The site on this bacterial TIGR00725 family protein posed a twofold chemical problem. An exposed strand edge needed backbone hydrogen-bond partners, while the greasy surface beside it, bordered by charged residues, needed a close-fitting cover.

Target sequence: MAKLPPHAQYPYQICVSGAAKGTTVKYAHNLAEQAGKRIAERGHITLTGSTTGLPDYAAGGAKQVGGVSIGFSPASSRRDHVKSYQLPTKNYDSILCTGFDYTGRDLLLIRSADAVVMIGGRIGTLQEFAVAFEEKTPIGIVAGSGGVSDSIKEVLKAAKRNRHTVLFNDDPAKLVDDLIKILDKKYKE

Starting binder, a 66-residue minibinder: MVVINMDKPLTKEDRANSIDFKSMEVKVNPDGSFSFTAFDEDDKPVVYVGKDFKKTFRKIILLYLE

Predicted structure:
């Protein structure tokens, strides 16, 4: 049995969300790597969409320190993940093959997470944010990471929504630590 | 084929039958429960079944970490 992290009832499942491609990957890949690394350093599990780009950097960050990284795949099997979707396997202890393609995969991924870290991103990242927000899952936004992440306050204002925990910090490690504090309180009670 | 019911306390036999795995495939059963079929390096499947997706998935991961 794996040892529980300090101050936690069990290892939390923390998703790192970000774009698979585009300039947001170039500018934010170190932030994603730091987020995954910090999740693992705190003894928690990193969840991602098992795709290229920022999710893969986060998975890699977790693996750098011996953490657990689990990917949620749009594919129905590991063979389809590799062959049909041409998605990576290197940074994952296991890949959960959902068979629901990208958009259906996002629902299962986000609903499996205790908290979500959002970095940079494009339209798919916004979908993941919306699902997490509607599920009332704690969300941490890496401030200054670019893309959709820098527009979240405007999105929430336009939608007239602000009743859920959405944290902002430009330091991914501090952001992860703050999310864990929220989770410690939530699951303590 | 080994099937482990994740909605009840795991037995010693359940723990002994569990595997390390590189992938899982999930499906919804006719009764609305979820089956997670885990594959190791030899494709020797173990099926984990539970009613709640998140709780079942978390319990499978905790078992993997043991």
């Amino acid at each position: 049995m794996a040892k529980l992290p300090p101050h936690a009832q069990y290892p939390y499942q923390i998703c790192v969300s970000g774009a698979a491609k585009g300039t947001t990957v170039k500018y934010a890949h170190n932030l994603a790597e730091q987020a995954g690394k910090r999740i693992a350093e705190r003894g928690h599990i990193t969840l991602t969409g098992s795709t290229t780009g920022l999710p893969d950097y986060a998975a890699g960050g977790a693996k750098q320190v011996g953490g657990v990284s689990i990917g949620f795949s749009p594919a129905s099997s590991r063979r389809d993940h590799v062959k049909s979707y041409q998605l990576p396997t290197k940074n994952y202890d296991s890949i959960l093959c959902t068979g629901f393609d990208y958009t259906g995969r996002d629902l299962l991924l986000i609903r499996s997470a205790d908290a979500v870290v959002m970095i940079g991103g494009r339209i798919g990242t916004l979908q993941e944010f919306a699902v997490a927000f509607e599920e009332k899952t704690p969300i941490g936004i890496v401030a200054g990471s670019g893309g959709v992440s820098d527009s979240i306050k405007e999105v929430l204002k336009a939608a007239k929504r602000n009743r859920h925990t959405v944290l902002f910090n430009d330091d991914p490690a501090k952001l992860v630590d703050d999310l864990i504090k929220i989770l410690d309180k939530k699951y303590k009670e | 084929m080994v099937v482990i019911n994740m909605d009840k306390p795991l037995t010693k036999e359940d723990r002994a039958n569990s595997i390390d795995f590189k992938s899982m495939e999930v499906k919804v059963n006719p009764d609305g429960s979820f089956s997670f079929t885990a594959f190791d390096e030899d494709d020797k499947p173990v099926v984990y079944v539970g009613k709640d997706f998140k709780k079942t998935f978390r319990k499978i991961i905790l078992l993997y970490l043991e």

Nobody measured binding, and every structure and effect described here came from computational prediction.

The binder's second strand paired with target I95 and C97, while its second helix laid F53, F57 and I61 across target I70, F72, L96 and L108. Each design was built on and compared with the template, the best sequence up to that point.

## Design 1: Y64E

Y64E, in the binder's second helix, left predicted binding about the same. The tyrosine had only grazed target D93, and the glutamate lay against target M1 instead. Binder F57 and R58 lost contact with target S112 and Y10, respectively, at no evident net cost. The template stayed.

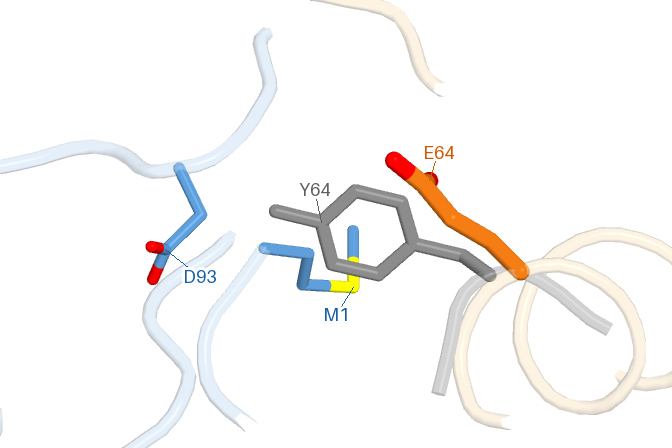
Y64E is shown near target M1 and D93, with the old side chain gray, the new one orange and target residues blue. These views use one predicted model apiece and draw its polar contacts as dashes; the text follows the consensus of the predictions, so the two can differ.

## Design 2: L65M

With L65M, on the same helix, the prediction was level with the template. The leucine had skimmed target P11, I45 and V68, and the more flexible methionine settled against them. Closer packing brought no advantage, and the change was dropped.

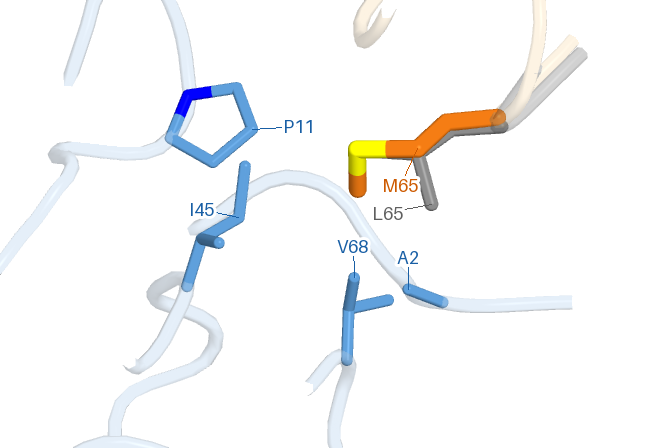
L65M is shown with target A2, P11, I45 and V68.

## Design 3: K22Y, E25Y, V26T

The strand changes K22Y, E25Y and V26T together came out behind in the prediction. The original residues had paired with the target's strand and touched its S77, L96 and T98. No reliable pose emerged for the new design, so the loss could not be traced to any one change.

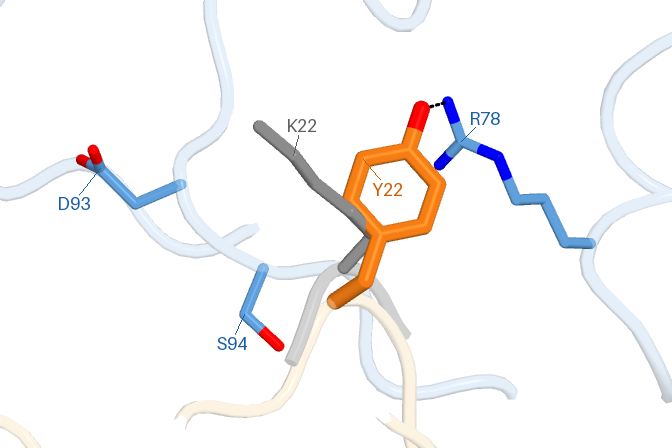
K22Y is shown with target R78, D93 and S94.

## Design 4: M24F

M24F, in the middle of the pairing strand, made little difference to the modelled interaction. Phenylalanine kept methionine's backbone bonds to target I95 and C97 and its contact with L96. The ring also leaned on target I95, without benefit, so methionine stayed.

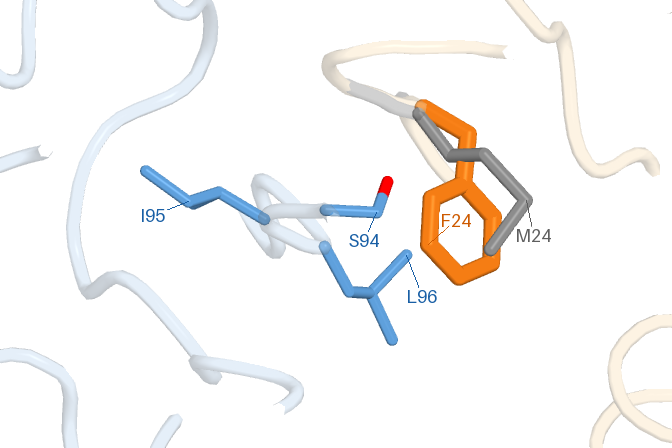
M24F is shown with target S94, I95 and L96.

## Design 5: V26L

V26L, farther along that strand, gave a predicted gain. Leucine kept the backbone bond to target C97 and the contact with T98, but exchanged L96 for F100. Binder V28 also reached target F100, and binder F53 picked up L96. The longer side chain probably extended the hydrophobic contact area. This design became the template.

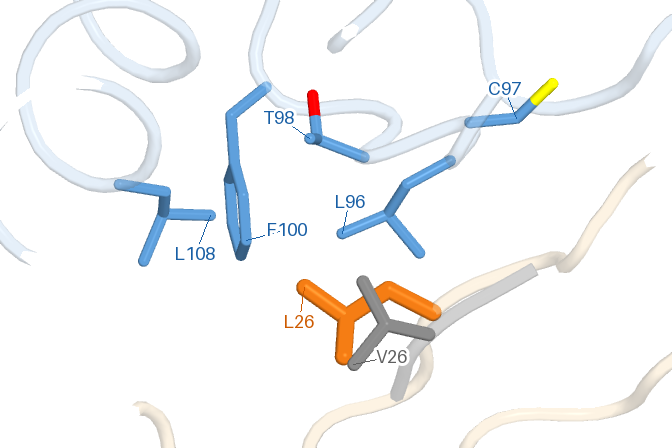
V26L is shown with target L96, C97, T98, F100 and L108.

## Design 6: M24F

When M24F was made alongside L26, predicted binding was weaker. The ring made the same contacts as before, and binder L65 even settled onto target I45 and V68, so the contacts did not explain the loss. A change tolerated in one background had proved costly in another.

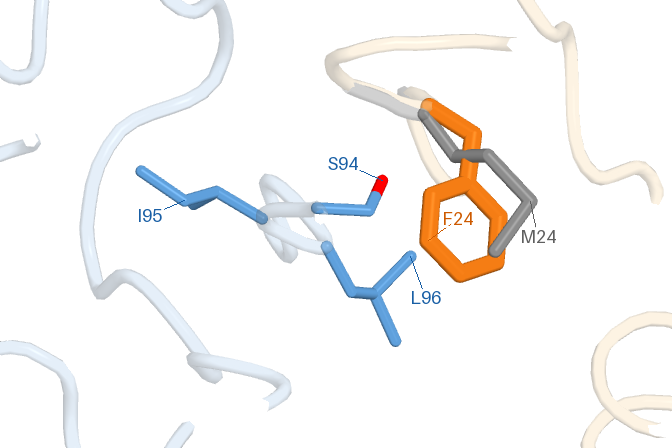
M24F is shown beside target S94, I95 and L96.

## Design 7: E25K

The modelled interaction got weaker with E25K, a charge reversal on the pairing strand. Both side chains rested on target S77, leaving no lost contact to blame. A positive charge may have been unwelcome so near target R78. Glutamate was retained.

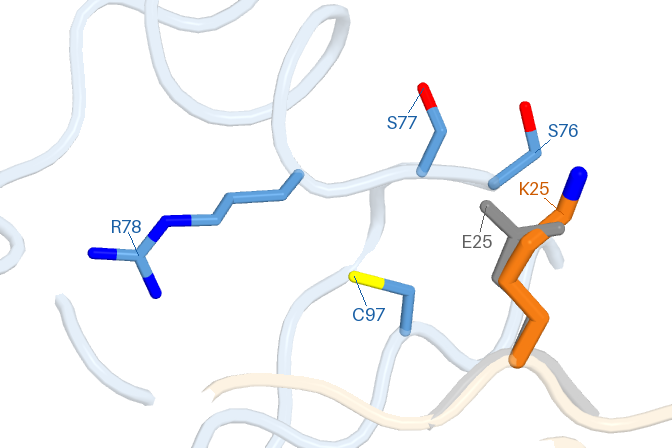
E25K is shown with target S76, S77, R78 and C97.

## Design 8: L65E

L65E produced a predicted loss. Where leucine had brushed target P11, I45 and V68, glutamate pressed on I45, and binder E25 gained a contact with target S76. Holding a carboxylate against this nonpolar patch probably cost more than the contacts returned.

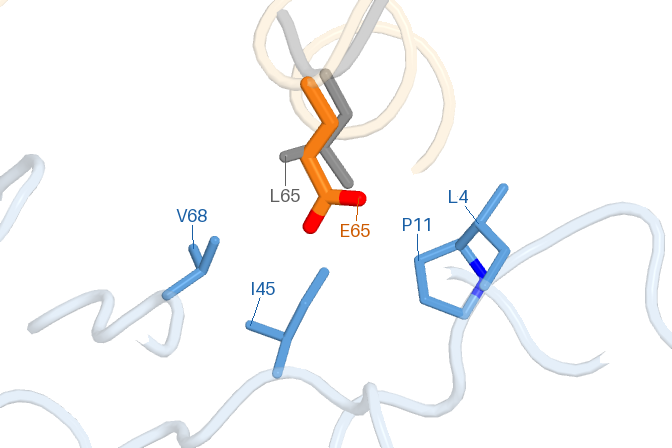
L65E is shown with target L4, P11, I45 and V68.

## Design 9: F53W

F53W, in the second helix, fell behind the template in the prediction. Tryptophan still covered target L96 and L108 and formed a hydrogen bond to S112, but it gave up phenylalanine's contact with F72. Binder K54 also lost its packing against target S112. The larger ring seemed to fit poorly, despite its new bond.

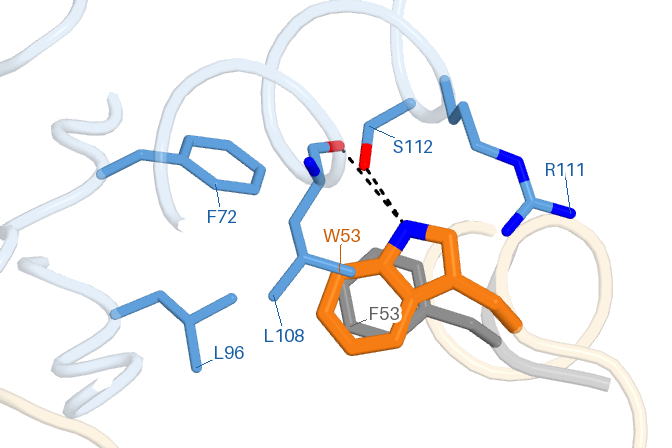
F53W is shown with target F72, L96, L108, R111 and S112.

## Design 10: F53L, R58E, L65Y

Combining F53L, R58E and L65Y in that helix made predicted binding far weaker, and the binder could not be placed with confidence. The changes removed the ring that had rested on target F72 and put an acid where arginine had formed a salt bridge with target D114. Either could have hurt, as could the bulkier tyrosine, but none was isolated.

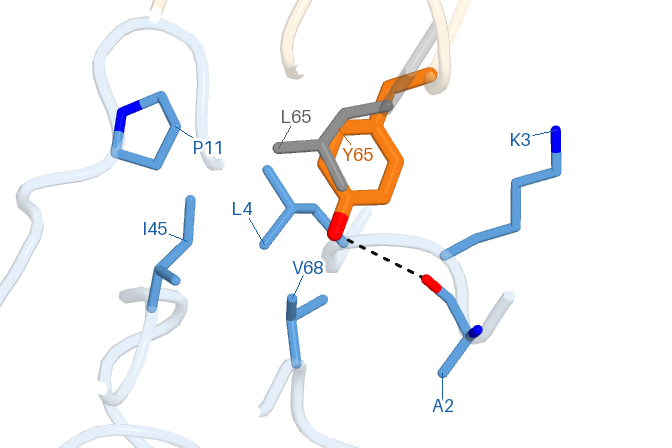
L65Y is shown with target A2, K3, L4, P11, I45 and V68.

## Design 11: K22I

K22I, on the pairing strand, came out far ahead in the prediction. Isoleucine kept lysine's backbone bonds to target R78 and I95 and added side-chain packing on R78. The backbones of binder I22 and S23 both bonded to target S94, and binder L65 met target V68, although binder V28 left target F100.

Isoleucine favors strand geometry and can lie along an arginine's nonpolar stem without repelling its charge, which may explain the gain. The template now carried I22 and L26.

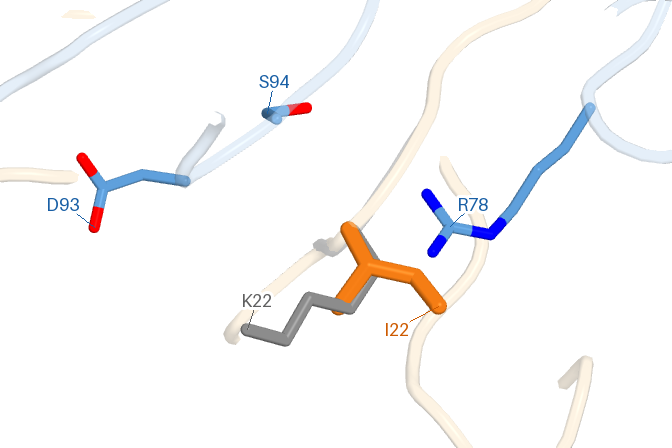
K22I is shown with target R78, D93 and S94.

## Design 12: F21H, L26F, K59R

F21H, L26F and K59R together led to a predicted loss. In the loop before the strand, histidine replaced phenylalanine's packing on target S94 with a hydrogen bond, while binder S23 lost its bond to that residue. F26 kept target C97 and F100 but traded T98 for L108. Neither residue at binder position 59 engaged the target steadily. Which change was responsible remained unclear.

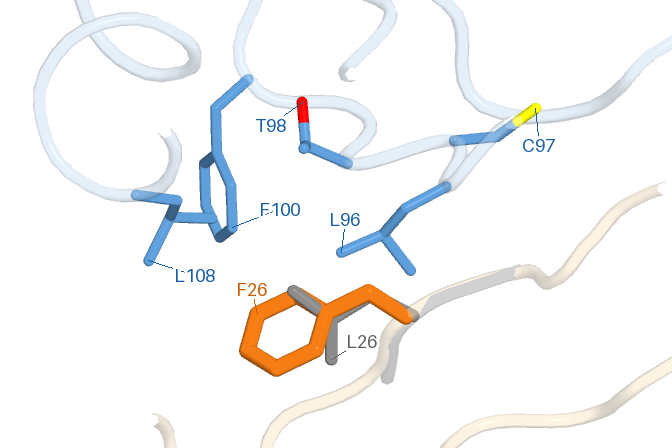
L26F is shown with target L96, C97, T98, F100 and L108.

## Design 13: L65P

With L65P, the modelled interaction got much weaker. Leucine's contact with target V68 vanished, proline found no lasting partner, and binder S23 lost its bond to target S94. Proline lacks the backbone hydrogen that a helix uses for bonding, so it may have distorted the helix end as well as uncovering the patch.

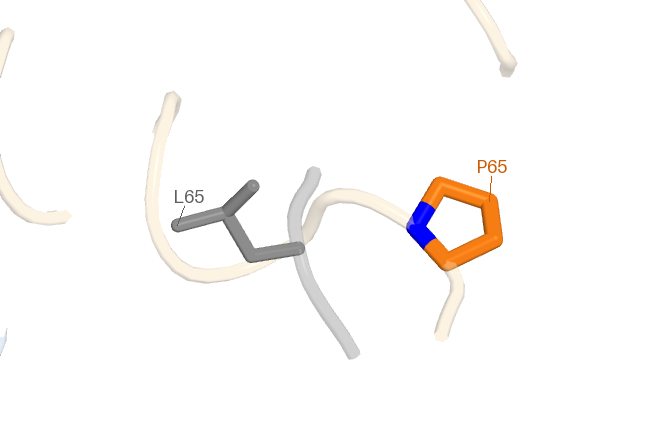
L65P is shown with the old binder laid onto the new pose and no target residue close enough to draw.

## Design 14: P45S, L62N, Y64K

Predicted binding was stronger with P45S, L62N and Y64K. Position 45, in the binder's fourth strand, had no steady target contact before or after. On the helix, N62 touched target Y10 as leucine had, and K64 grazed target S94 as well as D93. Binder S23 lost its bond to target S94, and binder R58 left target Y10.

These contacts did not account for the gain. Lysine may have suited the acidic target D93, or serine the binder's strand, but neither was tested alone. All three changes entered the template.

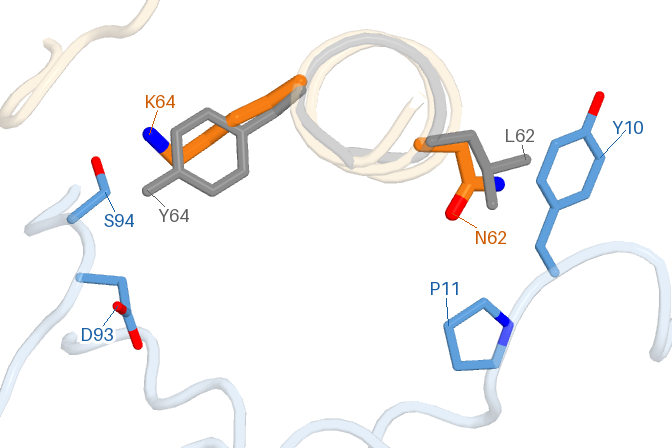
L62N and Y64K are shown with target Y10, P11, D93 and S94.

## Design 15: L26F, F53L, R58F

L26F, F53L and R58F caused a large predicted loss. F26 again traded target T98 for L108. L53 abandoned target F72, L96 and L108 for R111, and F58 lay on target Y10, P11 and Q13 in place of the salt bridge to D114. Losing both central packing and a charge pair was a plausible cause, though the effects could not be separated.

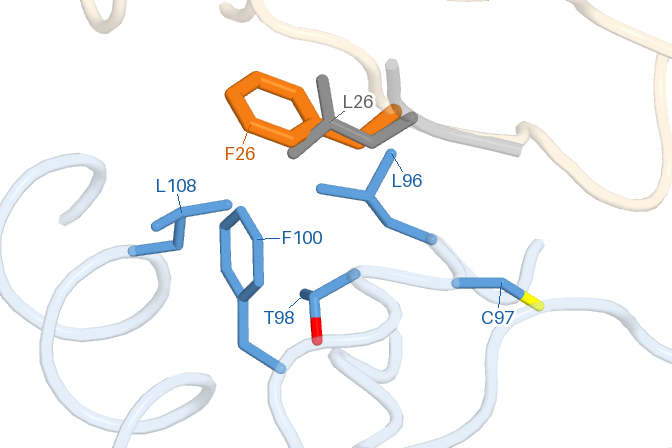
L26F is shown beside target L96, C97, T98, F100 and L108.

## What the predictions favored

Design 14 was the best overall, carrying K22I, V26L, P45S, L62N and Y64K. It came out far ahead of the start in the prediction, with a confidently modelled interface.

Final sequence: MVVINMDKPLTKEDRANSIDFISMELKVNPDGSFSFTAFDEDDKSVVYVGKDFKKTFRKIINLKLE

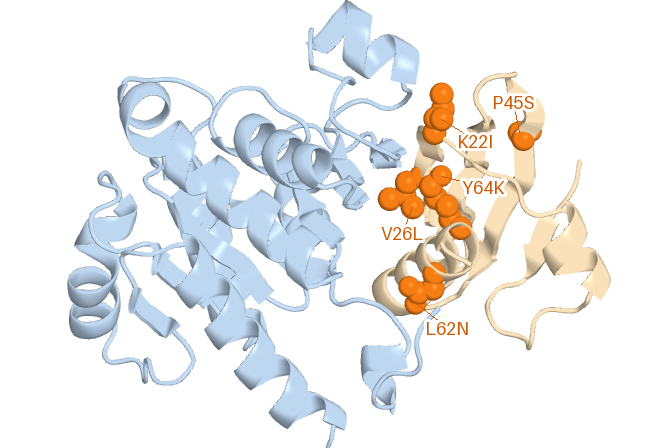
The final complex is shown with the target pale blue, the binder pale orange and side chains that differ from the start as orange spheres.

The predictions favored a strand whose positions 22, 24 and 26 paired with target I95 and C97. The clearest side-chain preferences were aliphatic: isoleucine at 22 against target R78, and leucine at 26 reaching target T98 and F100. Methionine at 24 and glutamate at 25 were worth keeping.

On the helix, the favored design held F53 and F57 over target F72 and L96, I61 on target I70, R58 paired with target D114, and a nonpolar residue at 65 beside target I45 and V68. Binder F57 and I61 were never varied, and R58 only with other changes. Polar residues were accepted at 62 and 64.

The predictions argued against phenylalanine at 24 once L26 was present, lysine at 25, tryptophan at 53, and glutamate or proline at 65. An added contact or hydrogen bond was no guarantee of a predicted gain, particularly when it displaced existing hydrophobic packing.